The target is a bacterial phytanoyl-CoA dioxygenase family protein.

Target sequence: MPVWAGDDRVEIVPDIQVGVTQAIQIQPGQGDQRLHCDDSSFLWRHPDYGREGRLQIMVAVSDFSEENGGTLVIPGSHLWDDERGPRREEAVSTCMRAGSALIWIGSTYHGGGDNSSDAPRTGLTMAFDLACLRQEENQFLSIPRDKLLGLSEEIQRLLGWGSGENLMGYVERDGQMVDAHVLLEKRSRPAHRALTEAEPGSAPTFPCRGVFP

Starting binder sequence: SITEKYRTWIIDKDFVDDDLSEDDLQTIKIIEELLIPRGFSDEDNEKIARRLLIAYKILKRVLIGQ

All structures and binding outcomes described here are computational predictions and have not been measured.

## Step 1: T8L+R38S

Predicted affinity following T8L+R38S is about that of the starting design, which remains the best design so far. On the binder's strand, L8 rests against target V73 and L102, where threonine makes only glancing contacts. In the first helix, S38 gives up the arginine's contact with target T21 and its salt bridge to E137. A gain may offset a loss, but the pairing leaves this unresolved.

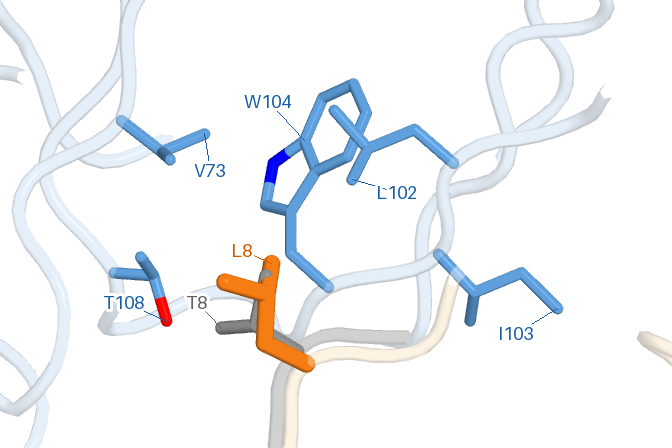
T8L, with the old side chain in gray, the new one in orange and target residues, including V73 and L102, in blue. These views use one predicted model apiece and draw its polar contacts as dashes; the text follows the consensus of the predictions, so the two can differ.

## Step 2: I30V

With I30V applied, binding is expected to be maintained, and the replacement is not kept. In the binder's first helix, valine preserves the isoleucine's contacts with target S152 and I155 and also meets E154, so the extra carbon of isoleucine appears dispensable.

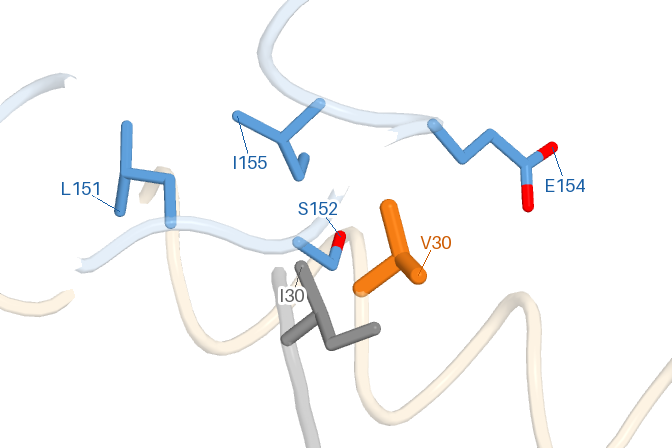
I30V beside target L151, S152, E154 and I155.

## Step 3: D14W

D14W renders the binder far weaker in predicted binding and is discarded. The loop aspartate forms a salt bridge with target R97, whereas the tryptophan variant cannot be placed reliably on the target. Added bulk, an altered loop shape or the lost charge could contribute, but the cause is uncertain.

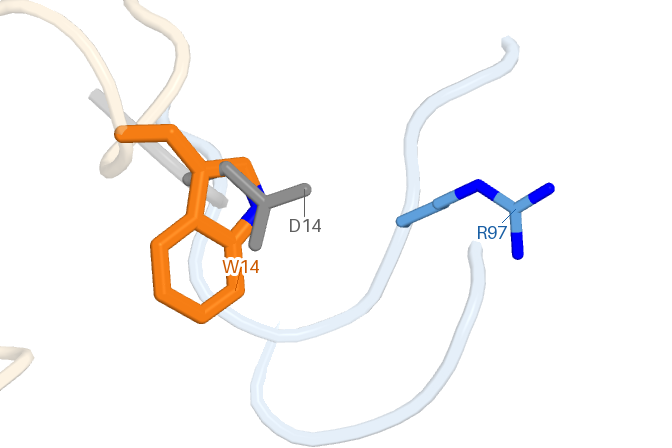
D14W with target R97.

## Step 4: F40V

Modeling suggests that the binder retains its affinity upon F40V, and F40 stays. From the loop between the binder's helices, phenylalanine lies against target V61 and L124, while valine only grazes L124. The ring's fuller contact apparently adds little here.

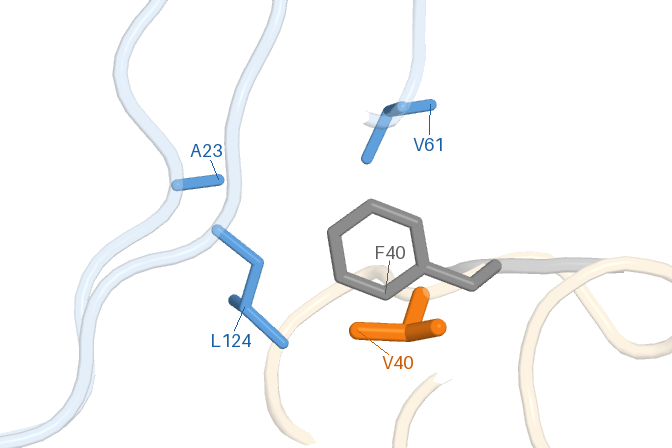
F40V near target A23, V61 and L124.

## Step 5: F40I

With F40I, computed binding comes out about equal to that of the best design so far, which is unchanged. Isoleucine reaches target L124 but not V61. As with valine, a smaller aliphatic group seems an adequate substitute for the ring.

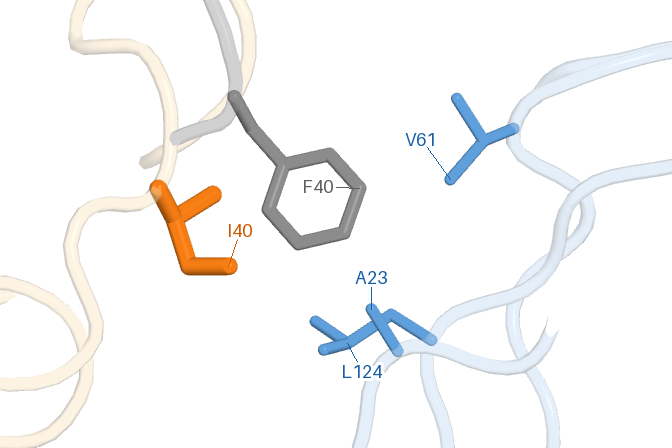
F40I near target A23, V61 and L124.

## Step 6: R7A

Predicted affinity is maintained following R7A, which is not carried forward. In the loop preceding the binder's strand, alanine still touches target H78 and I105, suggesting that a long, charged side chain is unnecessary. The salt bridge from binder D14 to target R97 also disappears at no evident cost, so its loss alone is unlikely to explain D14W.

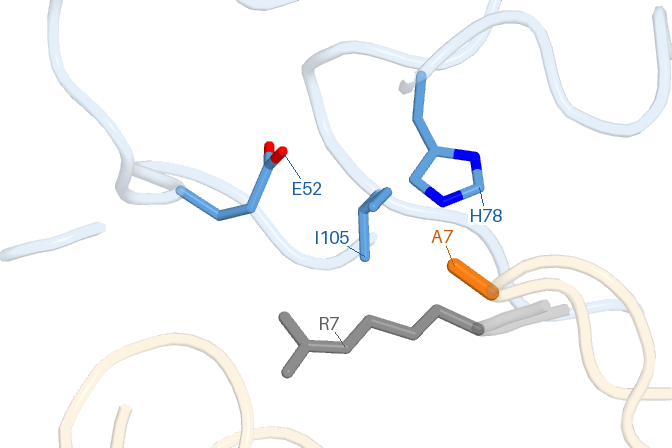
R7A with target E52, H78 and I105.

## Step 7: T8V

With T8V applied, modeled binding is essentially unchanged, and T8 stays. Valine resembles threonine in shape and likewise only brushes target L102, I103, W104 and T108, adding faint contacts with V73 and P75. Exchanging a hydroxyl for a methyl group probably buries too little surface to matter.

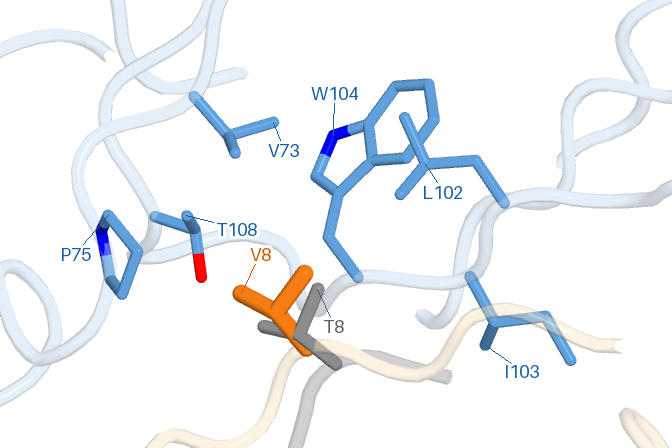
T8V among target V73, P75, L102, I103, W104 and T108.

## Step 8: K13M

K13M renders the binder weaker in predicted binding and is dropped. Methionine keeps this loop position's contacts with target R97 and G99 and its backbone hydrogen bond to S100, while removing a positive charge close to R97. Relieving that repulsion would ordinarily help, so the contacts do not explain the decline.

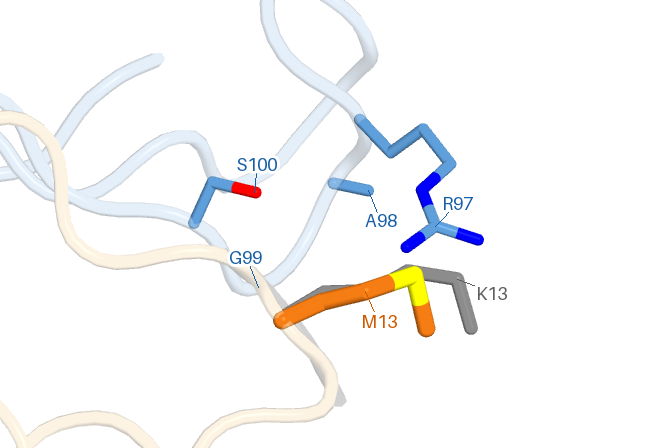
K13M beside target R97, A98, G99 and S100.

## Step 9: W9V

Modeling suggests that the binder loses much of its affinity upon W9V, so W9 is retained. This strand residue pairs with target I103 through backbone hydrogen bonding and also lies against it. The valine variant yields no reliable bound arrangement. Because valine offers the same backbone groups and generally suits strands, the loss probably reflects the missing indole, which may support the interface or the binder's own fold.

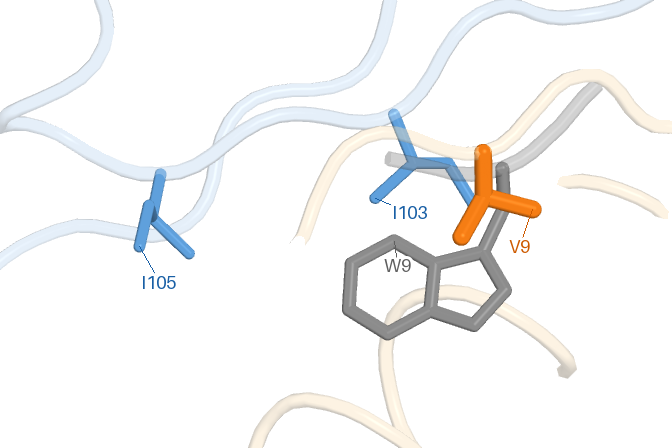
W9V with target I103 and I105.

## Step 10: I10Y

With I10Y, predicted binding comes out far stronger, and this variant becomes the best design so far. On the binder's strand, isoleucine contacts target L102, whereas tyrosine lies against M96 and S100 and hydrogen-bonds to S100. Nearby, binder T8 settles against target L102, and binder W9 reaches target L55. A ring bearing a hydroxyl plausibly anchors the strand by combining packing with a polar bond. The gain comes despite loss of the salt bridge from binder D14 to target R97.

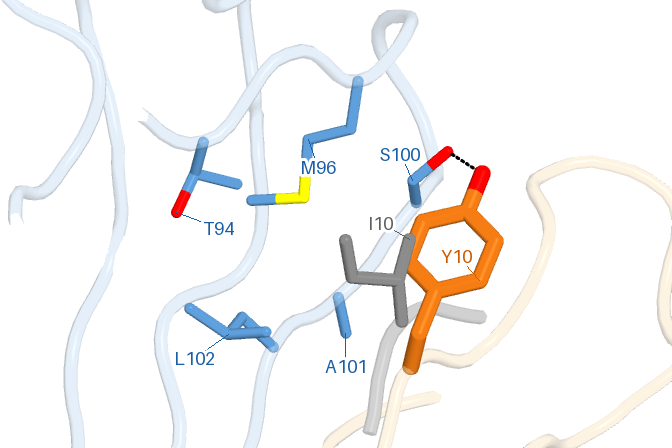
I10Y with target M96, S100 and L102.

## Step 11: I31F

Predicted affinity increases following I31F, which is carried forward with I10Y. Isoleucine at this position in the binder's first helix makes no consistent contact with the target, whereas phenylalanine reaches target F128. The larger aromatic side chain probably fills unused space over a hydrophobic surface. Elsewhere, binder E33 gains contact with target L151, and binder Y56 loses its hydrogen bond to target E154.

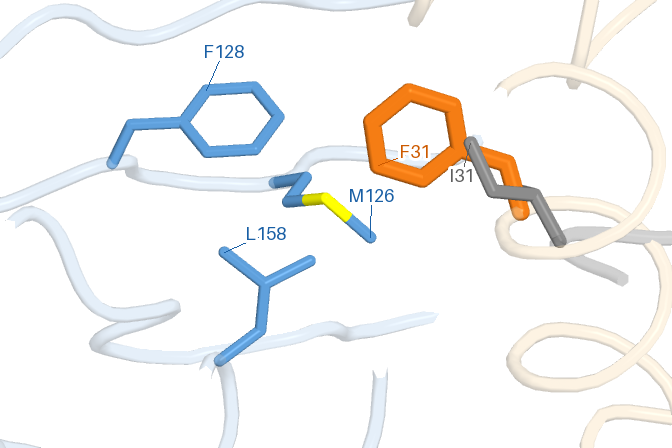
I31F near target M126, F128 and L158, with the old binder superposed on the new pose.

## Step 12: I30D+R38Y

With I30D+R38Y applied, binding is predicted to be enhanced, and both first-helix replacements are kept. Binder I30 lies against target E154 and I155. Aspartate instead contacts L151 and I155 and hydrogen-bonds to the side chain and backbone of S152, a polar spot suited to a carboxylate.

Binder Y38 preserves the arginine's contacts with target T21 and A23, including the hydrogen bond to the T21 backbone, and trades the E137 salt bridge for contacts with Q22 and L124. Binder E33 also gains a salt bridge and a backbone hydrogen bond to target K147. Both polar bonds and broader packing may contribute, and neither replacement can be credited alone.

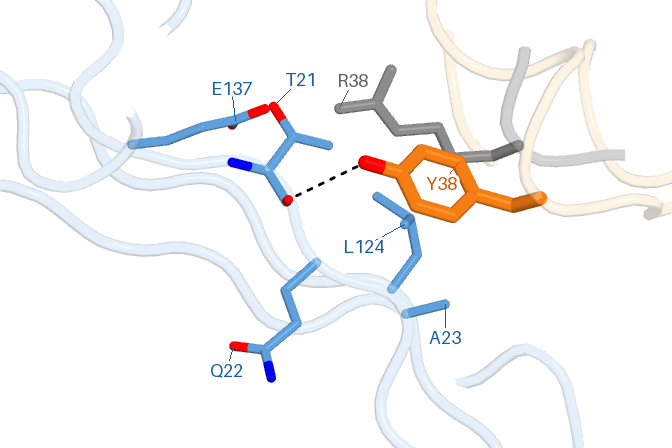
R38Y with target T21, Q22, A23, L124 and E137.

## Step 13: F40H

F40H leaves predicted binding neither stronger nor weaker and is not adopted. Binder F40 now contacts target V61, T122 and L124, of which histidine keeps only V61. Together with valine and isoleucine, this more polar ring suggests a permissive position.

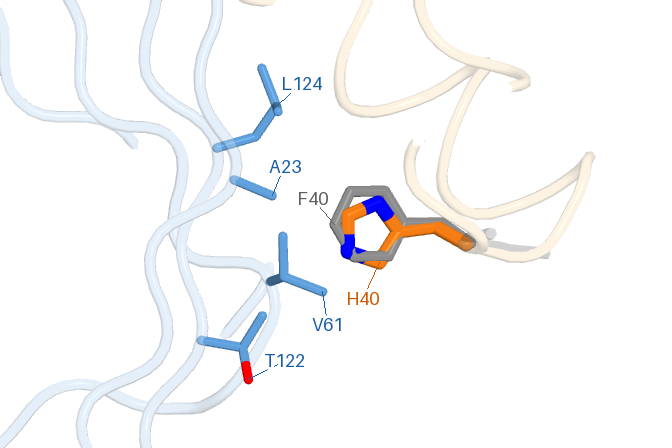
F40H near target A23, V61, T122 and L124.

## Step 14: E33Q

Modeling suggests that the binder retains its affinity upon E33Q, and E33 stays. The neutral amide keeps this first-helix position against target L151 but loses the salt bridge and backbone hydrogen bond to K147. These links apparently contribute little, perhaps because water competes for them.

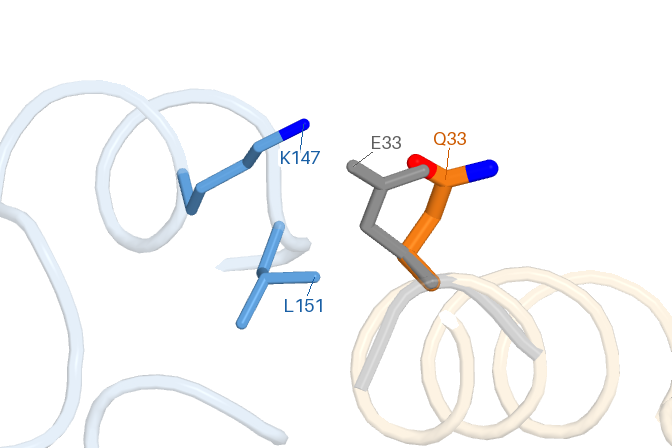
E33Q beside target K147 and L151.

## Step 15: L59A

With L59A, computed binding comes out stronger than for the best design so far, and the replacement is kept. In the binder's second helix, leucine contacts target I16 and F128, whereas alanine contacts L55 and F128. Target L55 also gains contact with binder W9 and loses it with binder L63. A small, helix-favoring residue may let the helix sit more comfortably against the target's strands.

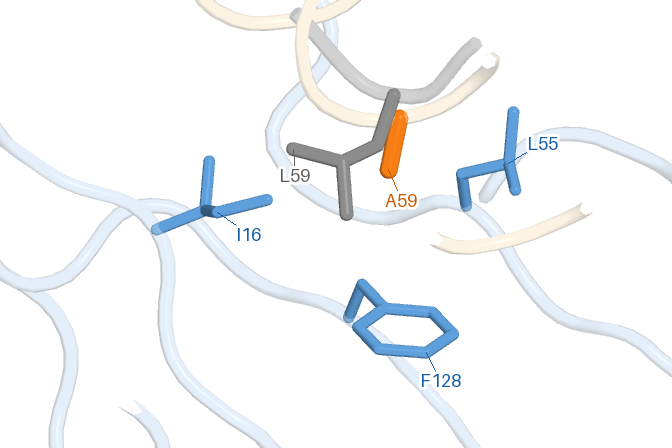
L59A with target I16, L55 and F128.

## Final design and target preferences

The best design overall carries I10Y+I30D+I31F+R38Y+L59A. It is predicted to bind far more strongly than the starting design, with a confidently modeled interface.

Final binder sequence: SITEKYRTWYIDKDFVDDDLSEDDLQTIKDFEELLIPYGFSDEDNEKIARRLLIAYKIAKRVLIGQ

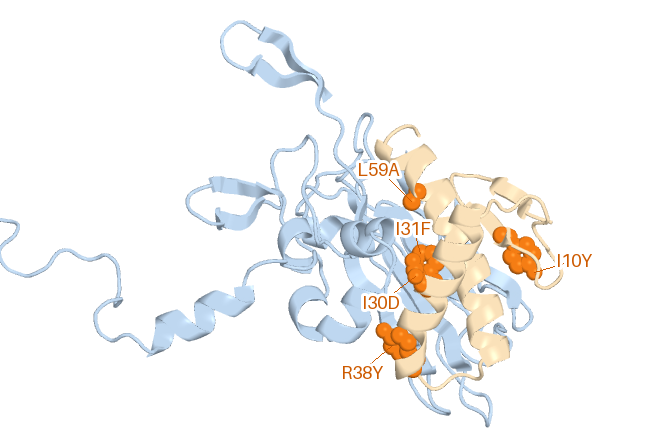
The final complex, with the target in pale blue, the binder in pale orange and side chains that differ from the start as orange spheres.

The predictions favor a binder strand that pairs through W9 and I11 with the backbone of target I103 and A101. Aromatic side chains suit this strand: tryptophan at position 9, and tyrosine at position 10 to meet target M96 and S100.

The binder's helices cover a largely hydrophobic target surface that includes L55, I57, V59, L124, M126 and F128. Here the predictions favor phenylalanine at binder position 31 but alanine at 59, so fit appears to matter more than bulk. Binder I48, L52, A55 and Y56 also lie on this surface, although they are not varied. Aspartate at 30 and tyrosine at 38 are favored as a pair, hydrogen-bonding to target S152 and T21, respectively.

Binder positions 7, 8, 33 and 40 tolerate the replacements tried, and the salt bridges to target R97, E137 and K147 each appear dispensable. The predictions argue against shrinking binder W9 to valine, placing tryptophan at position 14, or exchanging K13 for methionine, even though that lysine sits near a like charge.